User: A methionine sits in a loop near the C-terminal end of my target, a MoaD/ThiS family protein from a Chloroflexota bacterium. What would a nanobody need to bind around it?

The target is: MTVSVRIPRVLRGHTDGQAIVQLQAANMAELLDSLYRDFPSLRESLGGGSEDVLKFTNFFINDTEVVERGGMAAELSDGDTVTILPSMAGGYR

The starting nanobody is: EVQLAESGGGLVEPGGSLRLSCAASGRNRIILAMGWGRQAPGKQRELVATITRGGTTNYVDSVKGRFTISRDNAKNTVYLQMNSLKPEDTAVYYCNAYAVSPDDDGAISWGQGTQVTVSS

The two are predicted to dock like this:
Amino acid sequence: MTVSVRIPRVLRGHTDGQAIVQLQAANMAELLDSLYRDFPSLRESLGGGSEDVLKFTNFFINDTEVVERGGMAAELSDGDTVTILPSMAGGYR
Amino acid sequence: EVQLAESGGGLVEPGGSLRLSCAASGRNRIILAMGWGRQAPGKQRELVATITRGGTTNYVDSVKGRFTISRDNAKNTVYLQMNSLKPEDTAVYYCNAYAVSPDDDGAISWGQGTQVTVSS
Repeated sequence: MTVSVRIPRVLRGHTDGQAIVQLQAANMAELLDSLYRDFPSLRESLGGGSEDVLKFTNFFINDTEVVERGGMAAELSDGDTVTILPSMAGGYR
Repeated sequence: EVQLAESGGGLVEPGGSLRLSCAASGRNRIILAMGWGRQAPGKQRELVATITRGGTTNYVDSVKGRFTISRDNAKNTVYLQMNSLKPEDTAVYYCNAYAVSPDDDGAISWGQGTQVTVSS
């Protein structure tokens, strides 16, 4: 599945300035793994691997919150856009 | 790109209540989350409460049990019910929103602010 990931401005230093990156993934856990493989420094900014990340960061699959789609097991389809919601309570500077 | 219109601030006695409102308007935008921050005189702005499109809420510890955030998705409006107000809640309260569109990267917008003053 080819999925677009929308990167918030505060994190684009970790993605070479890219606002949108394309990744291959069948579900959110695979997407996170691919994202960290391509951009390792994002791991600390997003709060870690699949077991911890939703404690610190929220994601949307198109218009739907990931937690409503089954969390990190949520399935992805070709052409989906995943939006990383910046932490409103987190320590982004 | 997203315009935010805050209302509901004012002067209230300690122990009193206020309800803040913020309407968001976005041209070809989807509002994924909204929230409130506040800035007291001489202090940095702090986040107070957030709510996502799906209804997930977060609060700073100092307001838990006293403040309630809610939203009306049909109106793109967020509310902050503030109960048991204390003098230390005195601040300018700012609405914010995170919005996206198919043709643009997501951004956080902030409103102009509404003054809340709690004094005896």

Model: That methionine is target M88, numbering each chain sequentially, the nanobody included. The structures and outcomes discussed here are all computed, and none is measured. Each candidate is compared with the template, the best design so far, which is initially your starting nanobody.

User: What does G106D do in the binder's CDR3? The starting design has no reliable pose, so the glycine's contacts are unknown.

Model: It is expected to enhance affinity, and this candidate becomes the template. D106 forms a salt bridge with target R12 and a backbone hydrogen bond to target R9. Its negative charge probably anchors the loop against these helical arginines.

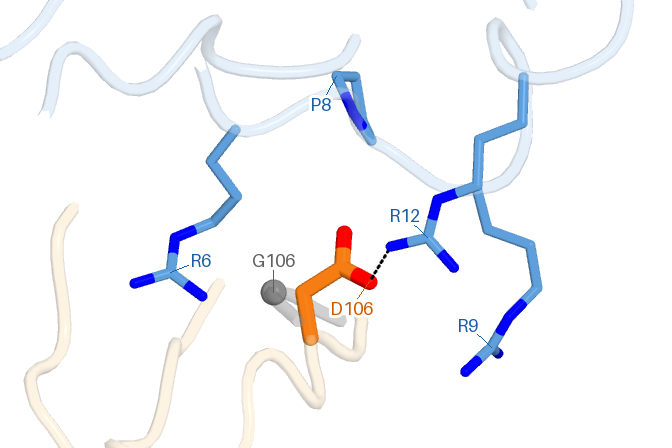
G106D near target R6, P8, R9 and R12, with the old side chain gray, the new one orange and target residues blue. Throughout, dashed lines are the polar contacts of just the one model drawn; the text counts only contacts that most of the models share.

User: What about I108L, also in CDR3? The isoleucine rests against target P86.

Model: Predicted affinity is essentially unchanged, so the template stays. L108 has no consistent target contact, while binder S101 gains a backbone hydrogen bond to target R6. The gain may offset the loss.

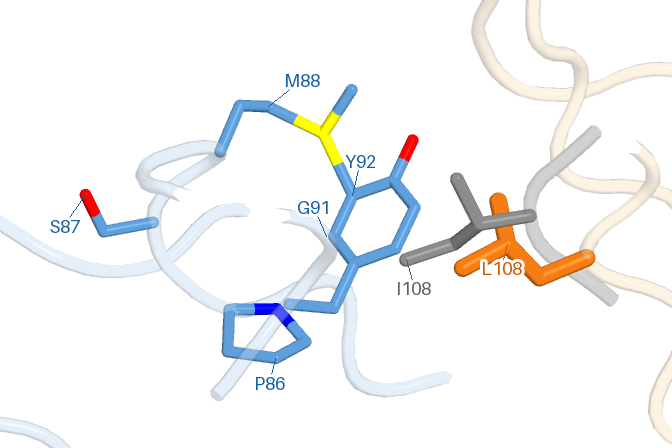
I108L with target P86, M88 and Y92.

User: And I30K/T52N/D106E? I30 in CDR1 touches target D63, T52 in CDR2 lies against target E65 and hydrogen-bonds to it, and D106 holds target R9 and R12.

Model: The combination is computed to be unfavorable, and no dependable pose emerges. Even glutamate, which keeps the charge, changes the side chain's reach, but the blame cannot be assigned to any one substitution.

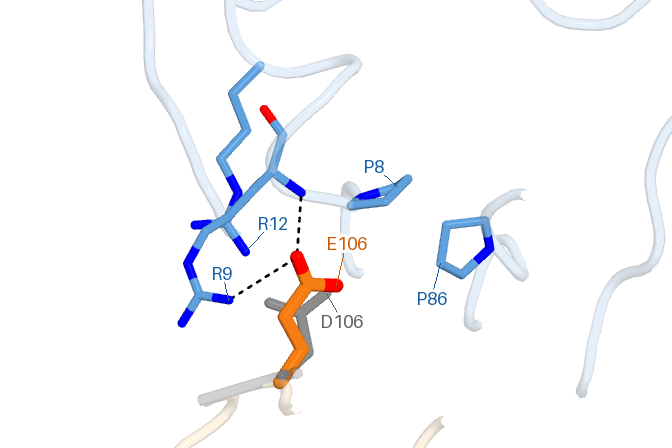
D106E with target P8, R9, R12 and P86.

User: How does G35L/G54Q/D106N fare? G35 in CDR1 has no regular target contact, G54 in CDR2 grazes target E65 and E68, and D106 pairs with target R12 and R9.

Model: Predicted affinity is lower, and the model cannot place the binder with confidence. Asparagine lacks the charge for a salt bridge, and replacing the glycines adds bulk. Either could be responsible.

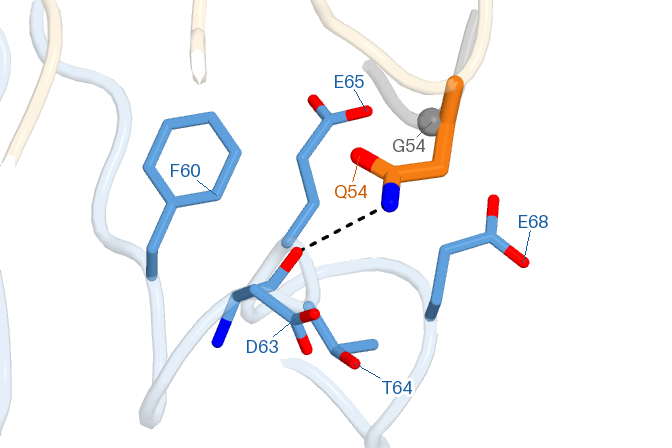
G54Q with target F60, D63, E65 and E68.

User: Consider I30L/L32I/N96V. In CDR1, I30 meets target D63 and L32 meets target F60 and T83, while N96 in CDR3 lies against target M88.

Model: This is expected to reduce affinity sharply, and it leaves no trustworthy pose. Leucine and isoleucine differ only in branching, so exact shape may matter in CDR1, though the loss could equally come from N96V.

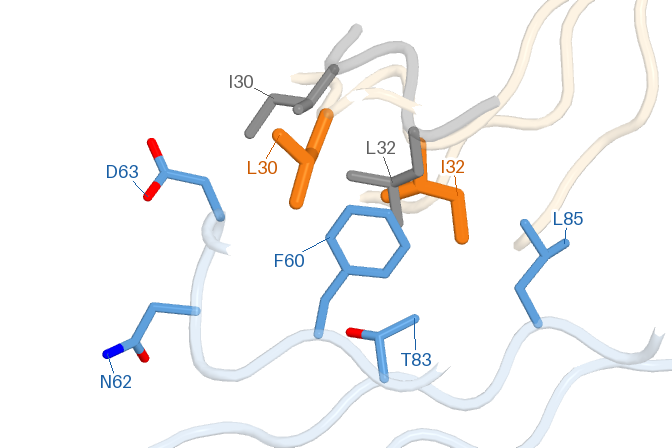
L32I and I30L with target F60, D63, T83 and L85.

User: What happens with T56S in CDR2, where the threonine hydrogen-bonds to target E65?

Model: It is computed to be neutral and is not adopted. Serine keeps the hydrogen bond, and binder Y98 picks up target M88. The hydroxyl appears sufficient without threonine's methyl group.

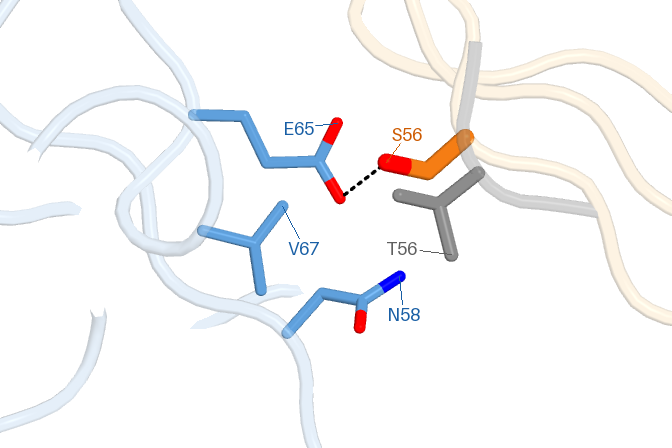
T56S with target N58, E65 and V67.

User: And N28F/A33L/T56S? In CDR1, N28 makes no lasting contact and A33 touches target L85. T56 has its bond to target E65.

Model: Predicted affinity is much higher, making this the new template. L33 reaches both target L85 and M88, S56 keeps its bond, and F28 has no stable contact. The pose shifts: binder R29 gains a salt bridge with target D63, L32 reaches target L85 and T52 reaches target F60, while D104 leaves target I20. Leucine filling out a hydrophobic patch is a plausible cause, but its effect is not separated from that of N28F.

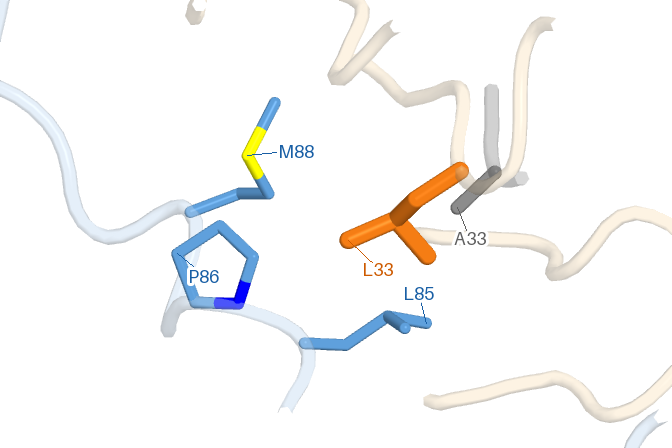
A33L with target L85, P86 and M88.

User: What does L33Y do, given that the leucine sits against target L85 and M88?

Model: It is computed to be strongly unfavorable, and the pose becomes uncertain. A rigid ring with a polar tip probably cannot fit where leucine does.

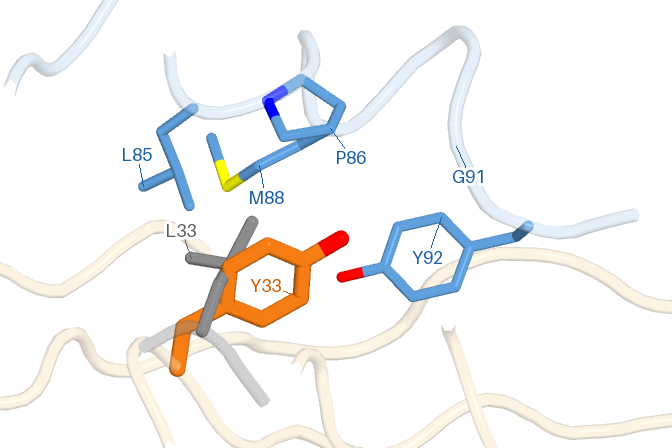
L33Y with target L85, P86, M88 and Y92.

User: How about G54I? That CDR2 glycine only brushes target F60, E65 and E68.

Model: Predicted affinity is far lower, with no settled pose. A branched hydrophobic side chain may crowd the target's glutamates, or the loop may need a backbone conformation that favors glycine.

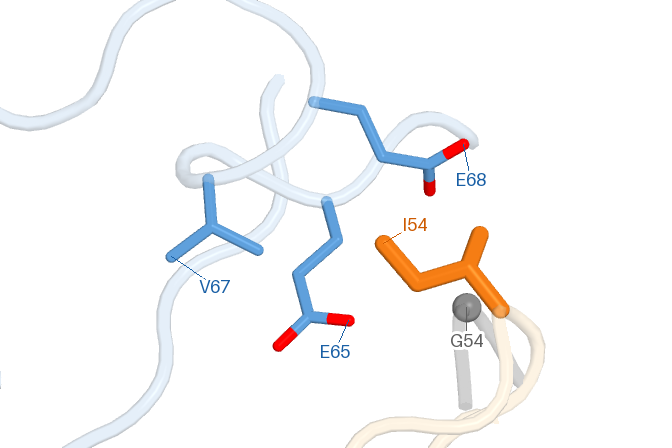
G54I laid onto the template's pose, with target E65, V67 and E68.

User: And G54S, at the same lightly contacting glycine?

Model: It too is expected to reduce affinity greatly. S54 hydrogen-bonds to target E65 and touches target E68, but binder T52 and R53 lose target F60, and L32 loses target L85. Even a small side chain seems to disturb the surrounding packing, at a cost the new bond does not repay.

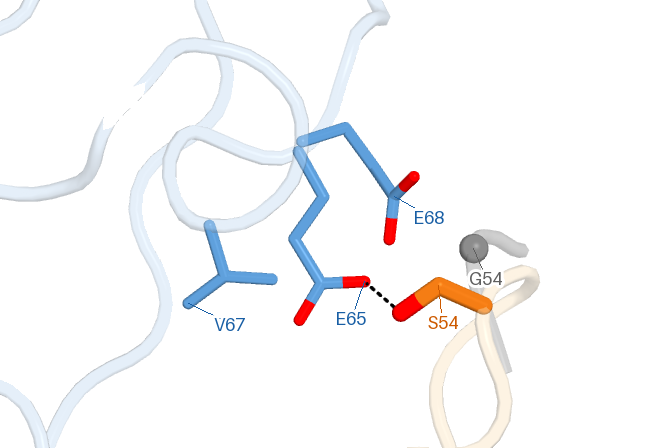
G54S with target E65, V67 and E68.

User: What of R53W/G55N/I108E? In CDR2, R53 leans on target F60 and G55 skims target E65. I108 now contacts target P86, M88 and R93.

Model: The set is computed to be unfavorable. W53 still meets target F60 and N55 still skims E65, but E108 keeps only a faint contact with target M88. A charge in place of hydrophobic packing is a likely cost, although it is not tested alone.

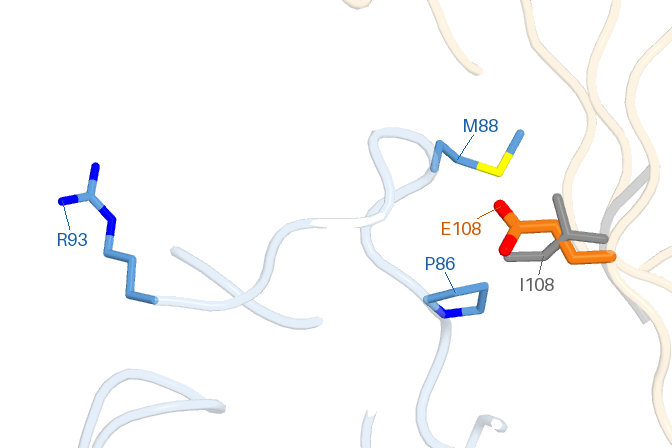
I108E with target P86, M88 and R93.

User: What does A97G do in CDR3? The alanine makes only marginal contact with target M88.

Model: Predicted affinity is much lower. G97 has no persistent contact, and binder L32, R53 and Y98 lose target L85, F60 and P86, respectively. Such scattered losses suggest that alanine supports the binder's own structure, which flexible glycine loosens.

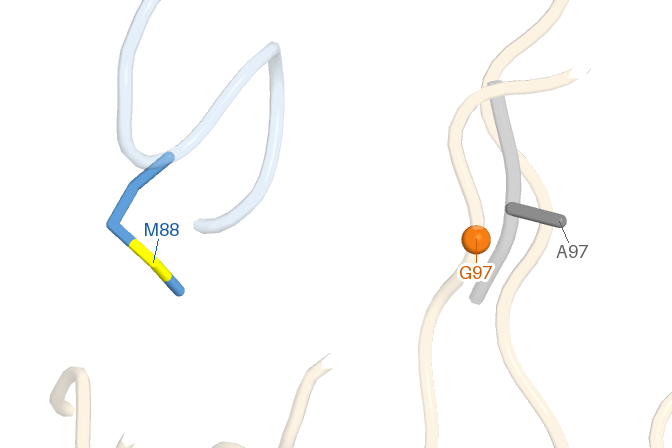
A97G with target M88.

User: And G55P, where the CDR2 glycine just grazes target E65?

Model: Predicted affinity is about the same, and the template stands. P55 makes the same light contact. Unlike position 54, this spot apparently accepts a constrained backbone.

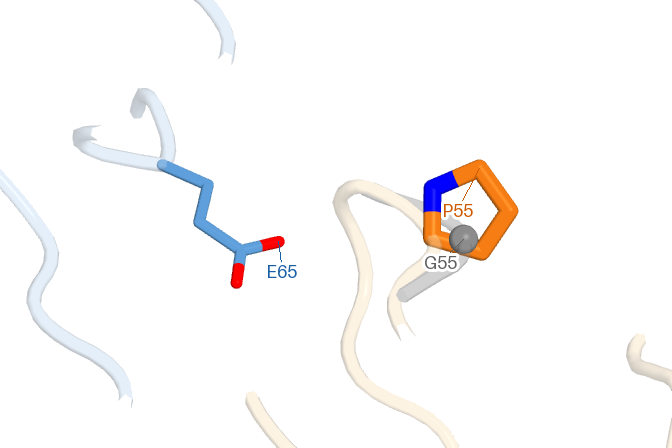
G55P with target E65.

User: How does I108S compare? The isoleucine covers target P86, M88 and R93.

Model: It is expected to reduce affinity substantially. S108 only brushes target R9. Binder D106 gains hydrogen bonds with R9 and L32 meets target D63, but R53, Y98 and V100 lose target F60, P86 and R6, respectively. Since leucine is tolerated in an earlier template, hydrophobic bulk here probably helps keep CDR3 seated.

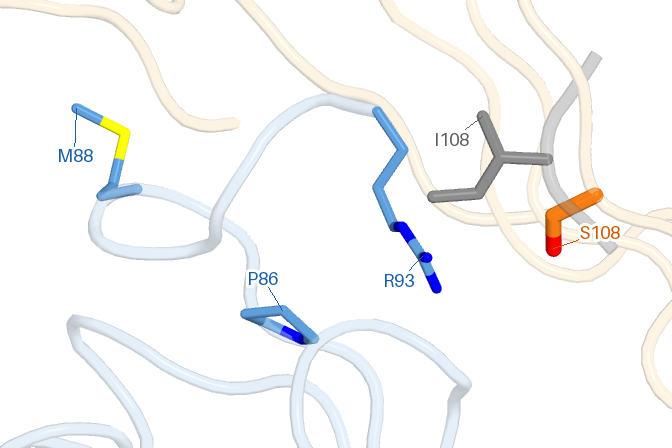
I108S with target P86, M88 and R93.

User: What about V100I in CDR3? The valine lies against target R6.

Model: It is computed to be favorable, and this candidate becomes the template. I100 has the same partner, so the contacts alone do not explain the gain. The extra carbon may cover more of the arginine's aliphatic stem.

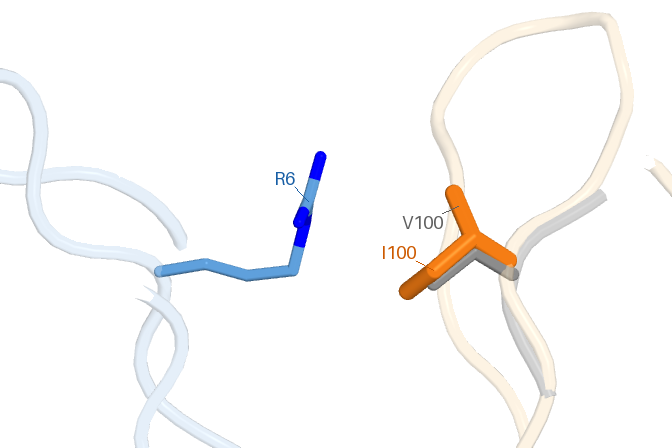
V100I with target R6.

User: And T52S? This CDR2 threonine touches target N58, F60, E65 and L85, and hydrogen-bonds to E65.

Model: Predicted affinity is lower. Serine retains the hydrogen bond and the contact with target F60 but loses the other packing. In contrast to position 56, the methyl group appears to fill useful space.

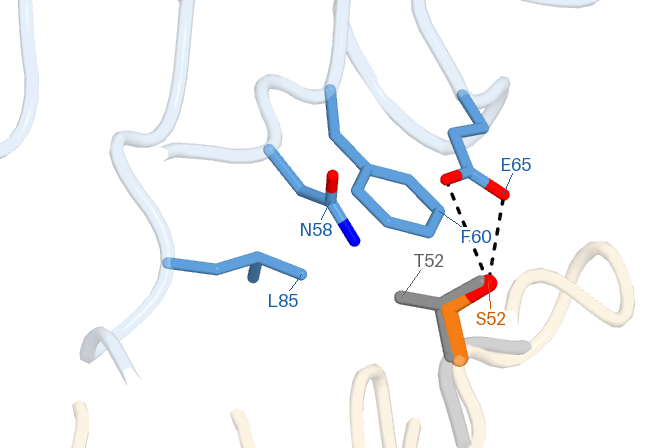
T52S with target N58, F60, E65 and L85.

User: Consider G55N/Y98H/I108L. G55 is in slight contact with target E65, Y98 in CDR3 spans target T83, L85 and P86, and I108 rests on target P86.

Model: This is computed to be highly unfavorable. N55 stays near target E65, H98 keeps only target L85, and L108 moves to target Y92. Binder L32 gains target D63, but L33 and T50 lose target M88, and T52 loses L85. The smaller, more polar histidine may cover this patch poorly, though the other substitutions could contribute.

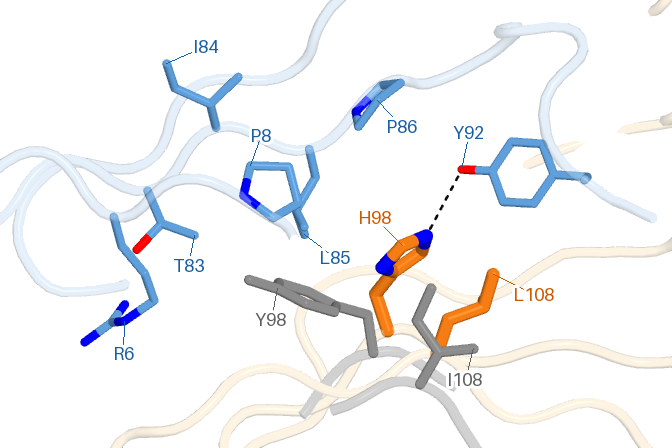
Y98H and I108L with target T83, L85, P86 and Y92.

User: What does P102D do? That CDR3 proline has no consistent target contact.

Model: It is expected to leave affinity much as it is, so it is not carried forward. D102 also makes no steady contact, although binder W110 gains target R93. The position probably faces solvent.

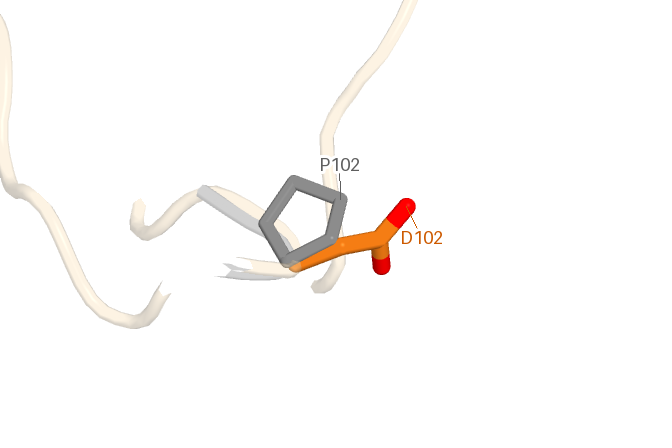
P102D, with no target residue close enough to be drawn.

User: Which design comes out best overall?

Model: The template carrying N28F/A33L/T56S/V100I/G106D. It has a confidently modelled interface and far higher predicted affinity than the start.

Its sequence is: EVQLAESGGGLVEPGGSLRLSCAASGRFRIILLMGWGRQAPGKQRELVATITRGGSTNYVDSVKGRFTISRDNAKNTVYLQMNSLKPEDTAVYYCNAYAISPDDDDAISWGQGTQVTVSS

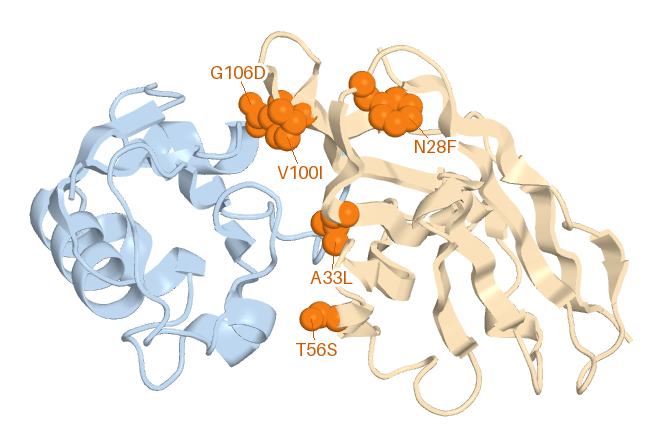
The final complex, with the target pale blue, the binder pale orange and side chains that differ from the start as orange spheres.

User: So what does this target want from a binder?

Model: The predictions favor close, largely hydrophobic packing over target F60, L85, P86 and M88. The binder supplies leucines at 32 and 33, tyrosine at 98 and isoleucine at 108. T50 and N96 also meet target M88, R53 meets F60, and framework L47 and W110 cover target Y92.

Around that core, they favor complementary polar groups. Binder D106 and D104 pair with target R12 and R6, and R29 pairs with target D63, while the hydroxyls of T52 and S56 bond to target E65. Isoleucine is preferred to valine at binder position 100, against target R6.

They disfavor tyrosine at binder position 33, serine at 52 or 108, glycine at 97, and every tested replacement of G54. Positions 55 and 102 look more forgiving. Small residues that hardly touch the target can still matter, and a new hydrogen bond is not expected to help if it costs the central packing.